Student: The target is a haloacid dehalogenase from the Bacteroidota/Chlorobiota group.

Target sequence: MDAIYKEKGIEFQYVFDSLLSDIFDKVNHKILSSGVVAYRRAREAALVPYPHVYITLYELLKMGLKLAVISDAPSKEAWLRLTYLNMHHIFDVVVTFDDTSERKPHPAPFTLALNKLGVKPVEALMVGDWAERDIIGAKQVGMRTVFARYGDTFNTVISGGDYEANDIQELIDFVKKENANG

Starting minibinder sequence: SGDDEEKLKRDEELLVEILAKGAQVFQNLGKRDFKRAMELYNEIEALAEELTGIDPSFIYFAEFFLEMMMNEYIMHRDFGHGPDDMIIALN

The predicted pose of the binder on its target:
């Protein structure tokens, strides 16, 4: 499974199209085409940024800060998603499953991101919306943490984060506080 | 044979239902209802298990569709609304 995703990021859509072609003459064309269009429209419509994402990222960059993304997804899918969101030029470091073959909360993705950013864990702030994955993982390697409550889909009561953000724009204040203390 | 034609017709009906329910999965991913999306994914998995497989291409499609949908679920969790998992280098 993981090797297939690794090699088949772009090929994934070609394989889907090939399999559709194999069954196309055997299924009602109108219904099949309707299903495929509904799938593609729903997929694209789901890629709407949270409020204030672009302005916040811009402000962080304007402050001269380096940014990294950590994703459990294969590299090709992660980069396609970033490009679709017009975020492919924002991040200095993108760590994906392909880089470490490990997923959060394993320390390897965090450690690799910190090494590529050229900073110690105490010089970095981890932002994540999944406490058992993001907050626990980041704390294991010694980072300060922000729980992204605006992205929480688990009804998390206690995140364990050093901060919690209800809107991504609150990161600006948290970053200023951390930098003032250092 | 007539039995083969009946099985093929059944598999066509299942595939149509799988595709229709697949659209509902993605609609719920767009609404950020990941619990509902996963429930619908599991229902598609159950439909795929009902395939007779008289023509193996229907099984290959259903299996790949489920793999693709699981990948999309993960991608929506990681990136669907922006980079939810990031590190900010201070200073």
């Amino acid at each position: 499974m993981d090797a297939i995703y690794k090699e088949k990021g772009i090929e994934f859509q070609y394989v889907f199209d090939s399999l559709l072609s194999d069954i196309f003459d055997k299924v009602n064309h109108k219904i099949l085409s309707s299903g495929v269009v509904a799938y593609r429209r729903a997929r694209e419509a789901a890629l709407v940024p949270y409020p204030h994402v672009y302005i916040t990222l811009y402000e962080l960059l304007k402050m001269g800060l380096k940014l990294a993304v950590i994703s459990d997804a294969p590299s090709k899918e992660a980069w396609l998603r970033l490009t679709y969101l017009n975020m492919h030029h924002i991040f200095d470091v993108v760590v994906t499953f392909d880089d470490t073959s490990e997923r959060k909360p394993h320390p390897a993705p965090f450690t690799l991101a910190l090494n590529k950013l050229g900073v110690k864990p105490v010089e970095a702030l981890m932002v994540g919306d999944w406490a058992e994955r993001d907050i626990i993982g980041a704390k294991q390697v010694g980072m300060r943490t922000v729980f992204a409550r605006y992205g929480d889909t688990f009804n998390t009561v206690i995140s364990g984060g050093d901060y919690e953000a209800n809107d991504i724009q609150e990161l600006i204040d948290f970053v200023k506080k951390e930098n003032a203390n250092g | 044979s007539g039995d083969d034609e009946e099985k093929l017709k059944r598999d066509e009906e299942l595939l149509v239902e799988i595709l229709a329910k697949g659209a509902q999965v993605f609609q719920n991913l767009g609404k950020r209802d990941f619990k509902r999306a996963m429930e619908l994914y599991n229902e598609i998995e159950a439909l795929a298990e009902e395939l007779t497989g008289i023509d193996p291409s229907f099984i290959y499609f259903a299996e790949f569709f489920l793999e693709m949908m699981m990948n999309e679920y993960i991608m929506h969790r990681d990136f669907g609304h922006g980079p939810d998992d990031m590190i900010i280098a201070l200073n």

Tutor: Every structure and outcome we discuss is a model's prediction, not a measurement.

Student: Would you expect the binder substitution D78->N to destabilise the complex?

Tutor: No, predicted stability stays about the same. D78, on the binder's third helix, only grazes target R133, and the neutral asparagine has no lasting partner. The charge seems to contribute little.

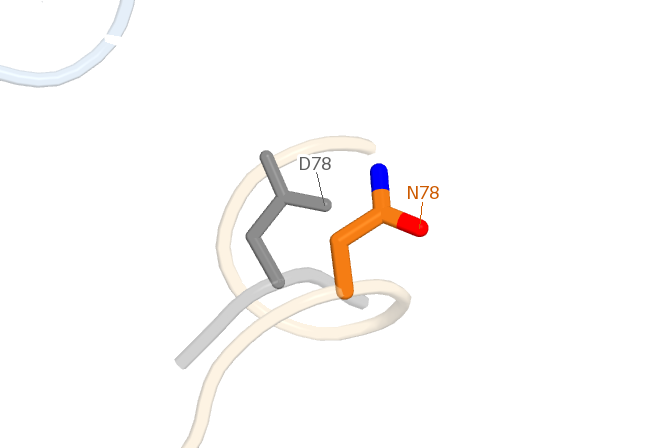
D78->N, with the old binder overlaid on the new pose, the old side chain gray and the new orange; target residues, otherwise blue, are too distant to appear. The close-ups each come from a single predicted structure, whose polar contacts are dashed; only those that persist from model to model count as bonds in the text.

Student: Does the I88->F variant represent an improvement in binding?

Tutor: No, a predicted regression. I88, on the binder's strand, pairs its backbone with target L125 and nestles among target L60, L65, L67 and V175. The variant cannot be placed reliably, perhaps because a rigid ring is too bulky there.

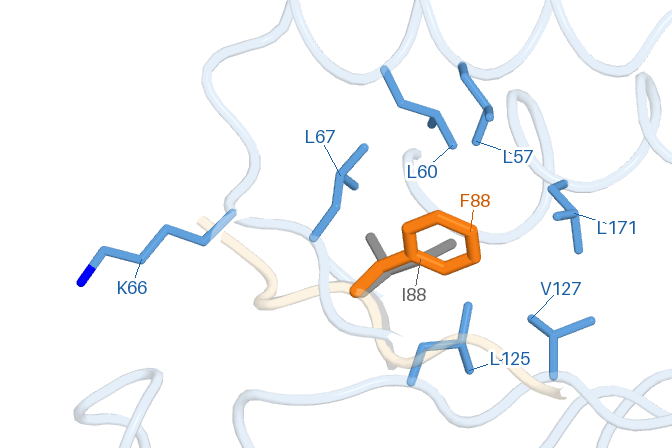
I88->F with target L57, L60, L67 and L125.

Student: Does F79->W + L90->T confer improved recognition of the target?

Tutor: No, predicted recognition is essentially unaffected. Both lie in binder loops. Position 79 exchanges target R81 and L82 for S71. Threonine 90 loses leucine's packing around target V175, but keeps the backbone bond to target E123 and adds a side-chain hydrogen bond there, which may compensate.

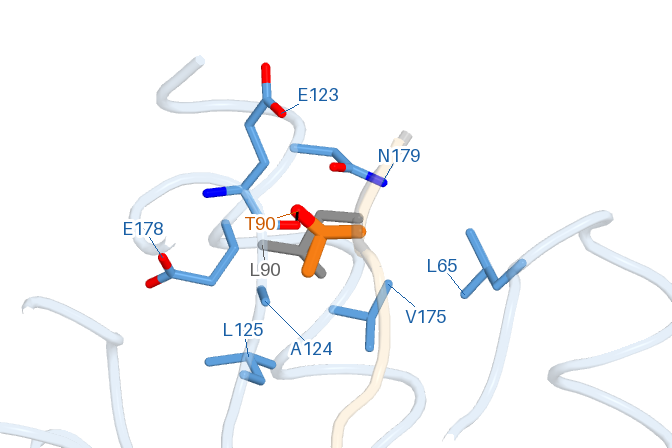
L90->T with target E123, L125, V175 and N179.

Student: How does predicted affinity change with F64->I?

Tutor: Predicted affinity holds steady. F64, on the binder's third helix, covers target F12, V15, F16 and L19, while isoleucine reaches only L19. Binder Y60 now also meets that leucine, possibly offsetting the loss.

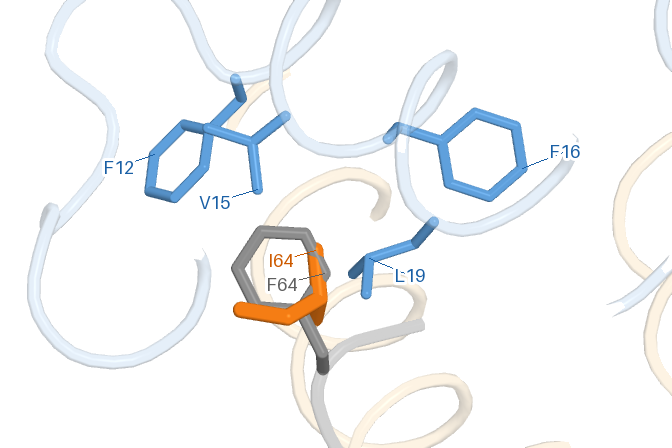
F64->I with target F12, V15, F16 and L19.

Student: Would you expect E72->A + D85->A to destabilise the complex?

Tutor: Yes, it is predicted to be less stable. E72, on the binder's third helix, forms salt bridges with target R43 and R81, as loop residue D85 does with target K104 and R133. Alanine can form neither set, and no dependable pose emerges. Lost charge pairing is a plausible cause, though neither substitution is isolated.

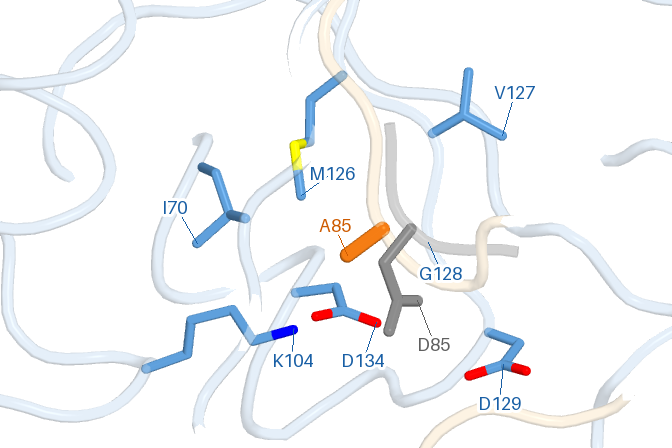
D85->A with target I70, K104, D129 and D134.

Student: Is F65->I an improvement in binding?

Tutor: Yes, a predicted improvement, and it becomes the working design. F65, on the binder's third helix, touches target F16, whereas isoleucine touches both F16 and Y39. The branched side chain may fit better between these rings, although binder S57 loses its hydrogen bond to target K26.

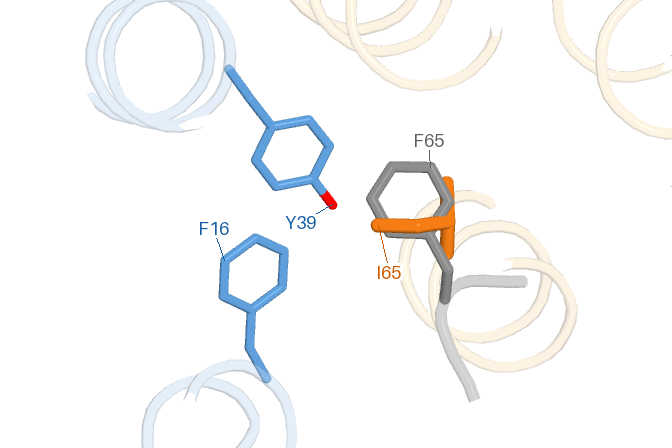
F65->I with target F16 and Y39.

Student: Does S57->D + M69->L improve recognition?

Tutor: Yes, predicted recognition improves, and both third-helix substitutions join the working design. Binder S57 only brushes the target, while aspartate forms a salt bridge with target K26, despite the nearby negative charge of target D22. Position 69 rests on target Y39 before and after. The salt bridge is a tempting explanation, but leucine could contribute too.

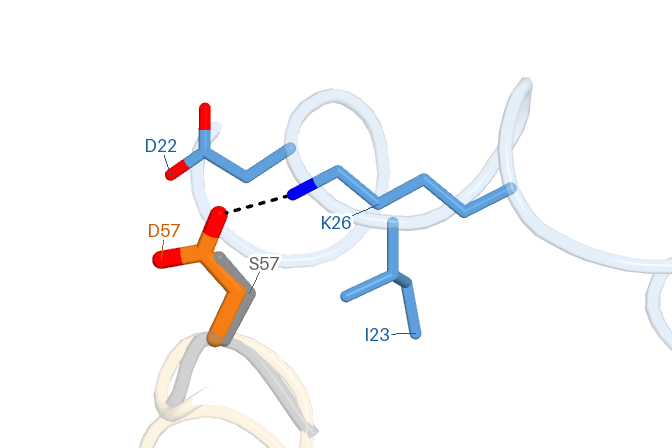
S57->D, with the old binder overlaid on the new pose, beside target D22, I23 and K26.

Student: Describe the change in predicted affinity from M86->H + L90->V.

Tutor: Predicted affinity falls sharply. M86, on the binder's strand, lies against target L57, F91 and V127, but histidine instead hydrogen-bonds to target K104 and D134. Position 90 switches its backbone partner from target E123 to K66. The strand appears to slip out of register, perhaps because histidine suits the oily site poorly, though valine may share the blame.

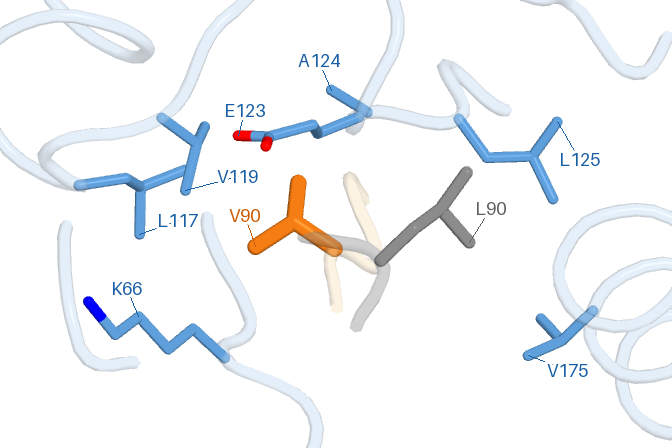
L90->V with target K66, L117, V119 and E123.

Student: Would F26->R + D85->I destabilise the complex?

Tutor: Yes, severely, according to the prediction. F26, on the binder's first helix, lies across target Y39, A42, R43 and A46, so arginine could face repulsion from R43. Isoleucine at 85 cannot keep the salt bridge to target K104. Either might matter, but there is no trustworthy pose to inspect.

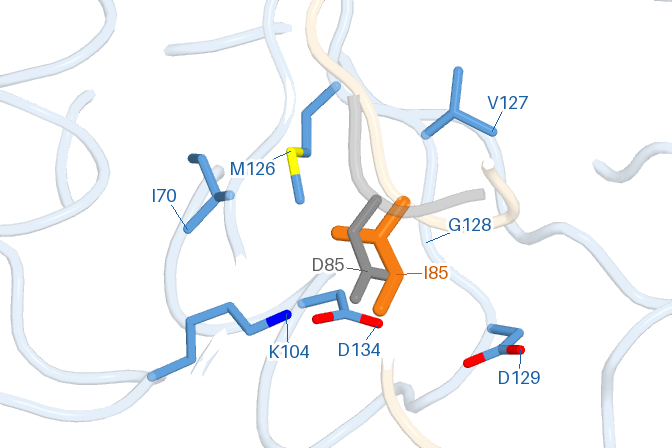
D85->I with target I70, K104, D129 and D134.

Student: Does the F26->M + I88->V variant improve binding?

Tutor: No, a large predicted regression. Methionine keeps most of the neighbours of binder F26 but loses target Y39, as does binder I65. Valine preserves the strand pairing but no longer reaches target V175. Thinner packing at either site, or both, may be responsible.

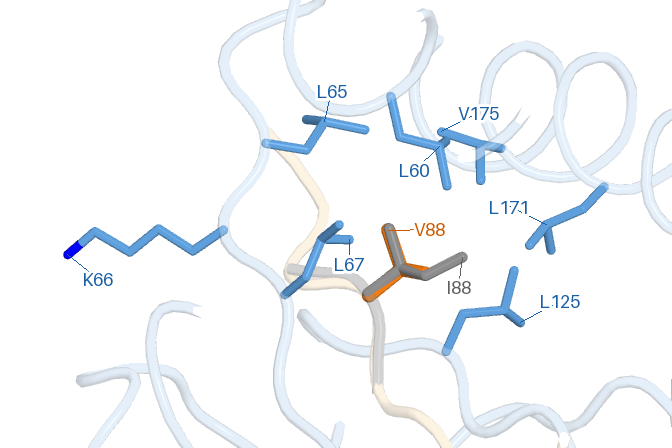
I88->V with target L60, L65, L67 and V175.

Student: Does I65->L + M86->F confer better recognition?

Tutor: No, predicted recognition worsens. Leucine still meets target F16 and Y39, and phenylalanine keeps methionine's partners while adding target I168 and L171. Contacts along the binder's first helix shift, with E12 losing its hydrogen bond to target N28, but nothing clearly explains the decline.

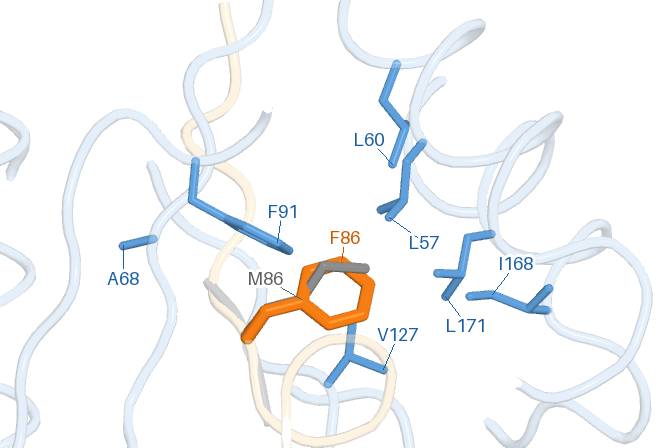
M86->F with target L57, F91, V127, I168 and L171.

Student: What happens to predicted affinity with D84->F?

Tutor: Predicted affinity falls. D84, in the loop before the binder's strand, touches target Y50 and D129 and shares a backbone hydrogen bond with target G128. Phenylalanine removes a like-charge pairing with D129 but finds no stable contact, and binder P83 loses target L57 and F91. Aspartate may help seat this loop.

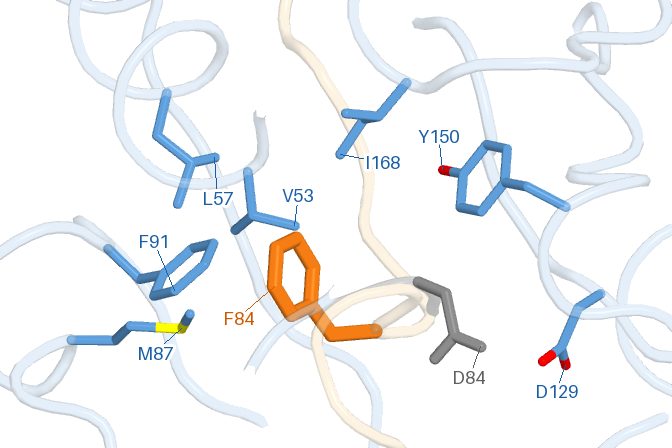
D84->F with target L57, M87, F91 and D129.

Student: Would you expect L69->K to destabilise the complex?

Tutor: Yes, the predicted loss is large. Binder L69 leans on target Y39, and with lysine the binding arrangement becomes uncertain. Since methionine also fits here, the site probably prefers a nonpolar side chain to a positive charge.

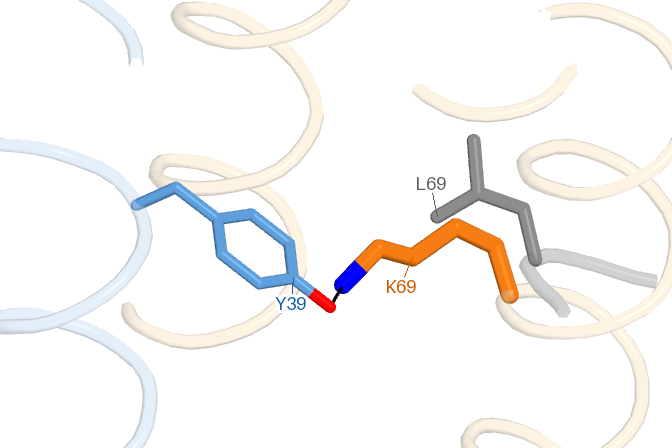
L69->K with target Y39.

Student: Does A89->L represent an improvement?

Tutor: No, a predicted regression. A89, on the binder's strand, touches target K66 and V119, and leucine adds target L117 and A124. However, binder I87 loses target M126, and contacts in the preceding loop shift. The extra bulk may unsettle its neighbours.

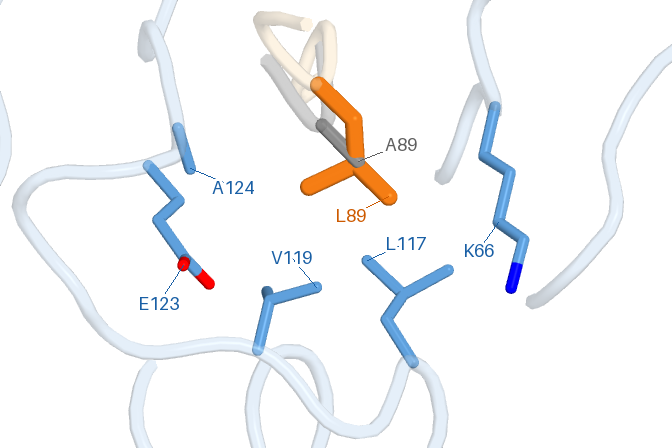
A89->L with target K66, L117, V119 and A124.

Student: Does M75->L improve recognition of the target?

Tutor: No, predicted recognition is about the same, so the working design keeps methionine. At this third-helix position, leucine retains target E77 and R81 and gives up target A73, while binder D78 gains a hydrogen bond to target S71. Either side chain seems adequate.

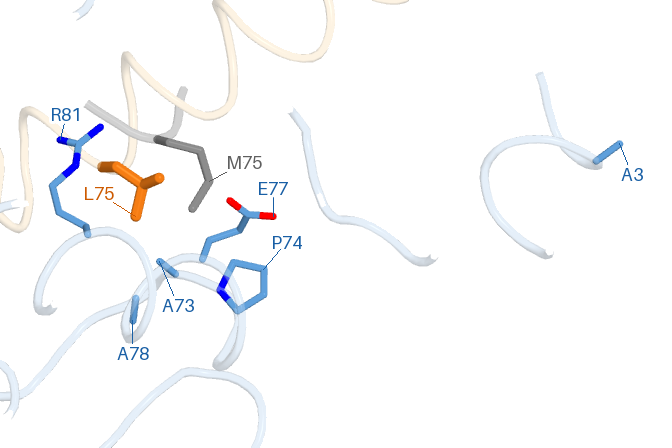
M75->L with target A73, E77 and R81.

Student: Describe the effect of F34->D + H76->E on predicted affinity.

Tutor: Predicted affinity drops steeply. F34, on the binder's second helix, touches target T153, and H76, on the third, rests against target A46 and L47. Aspartate holds no partner, and glutamate merely skims target R81. The lost packing probably matters, but the cost cannot be divided between them.

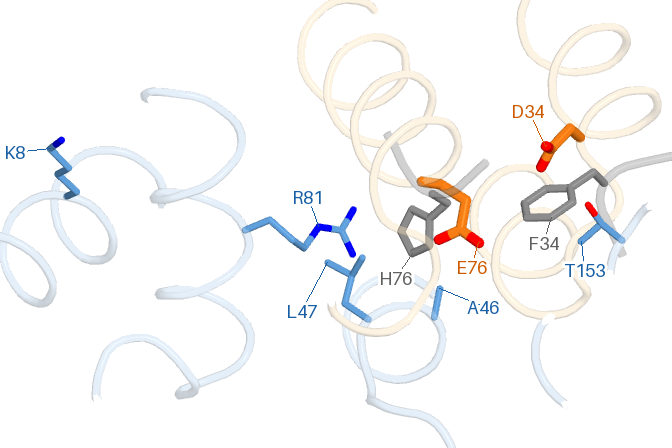
F34->D + H76->E with target A46, L47, R81 and T153.

Student: Would you expect M68->D to destabilise the complex?

Tutor: No, the complex is predicted to be much more stable, and this becomes the working design. M68, on the binder's third helix, sits against target F12, F16 and Y39. Aspartate keeps F12, hydrogen-bonds to Y39 and forms a salt bridge with target R43. This aromatic patch has polar partners at its edge, which a carboxylate can likely satisfy better than methionine.

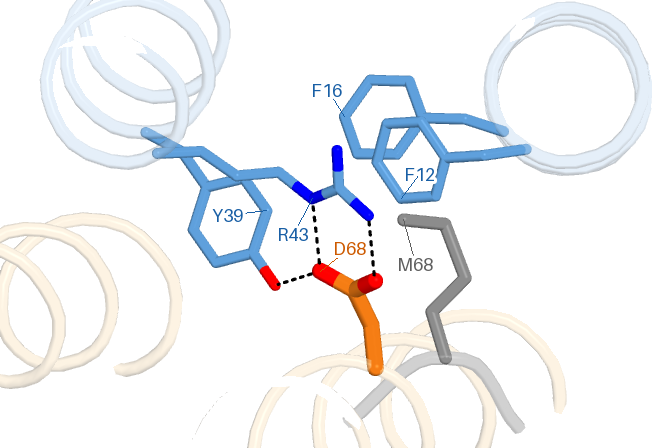
M68->D with target F12, F16, Y39 and R43.

Student: Is the M86->I variant an improvement?

Tutor: No, predicted binding is neither better nor worse, and methionine stays. Isoleucine keeps target F91 and the backbone bond to target V127, but loses packing against target L57 and V127. A modest nonpolar side chain that preserves the strand pairing may be enough.

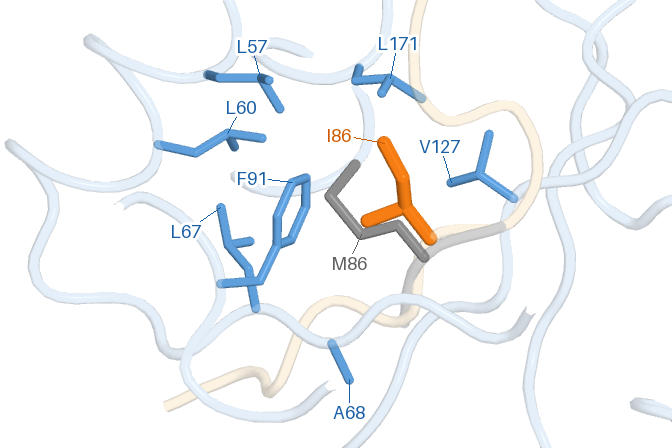
M86->I with target L57, F91 and V127.

Student: Which design comes out best overall?

Tutor: The one carrying S57->D + F65->I + M68->D + M69->L. It is predicted to bind far better than the start, with a confidently modelled interface.

Its sequence is: SGDDEEKLKRDEELLVEILAKGAQVFQNLGKRDFKRAMELYNEIEALAEELTGIDPDFIYFAEFILEDLMNEYIMHRDFGHGPDDMIIALN

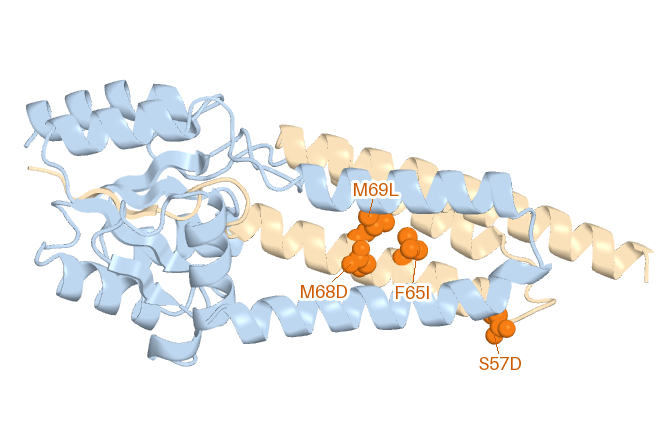
The whole final complex, with the target pale blue, the binder pale orange and the side chains that differ from the start as orange spheres.

Student: So what does this target want from a binder?

Tutor: Along the binder's helices, the predictions favor aspartate at 68, facing target Y39 and R43, with nonpolar support around Y39 from isoleucine at 65 and leucine at 69. Aspartate at 57, facing target K26, is favored together with that leucine. Binder F26, F34, E72, H76 and loop residue D85 also look worth keeping, though the evidence comes only from paired substitutions.

They also favor a binder strand that pairs with the target's strands, preceded by aspartate at 84 and carrying methionine or isoleucine at 86, isoleucine at 88 and alanine at 89. Binder positions 64, 75 and 78 tolerate the changes tried. The predictions argue against lysine at 69 and extra bulk at 84, 88 or 89, even where a larger side chain touches more of the target.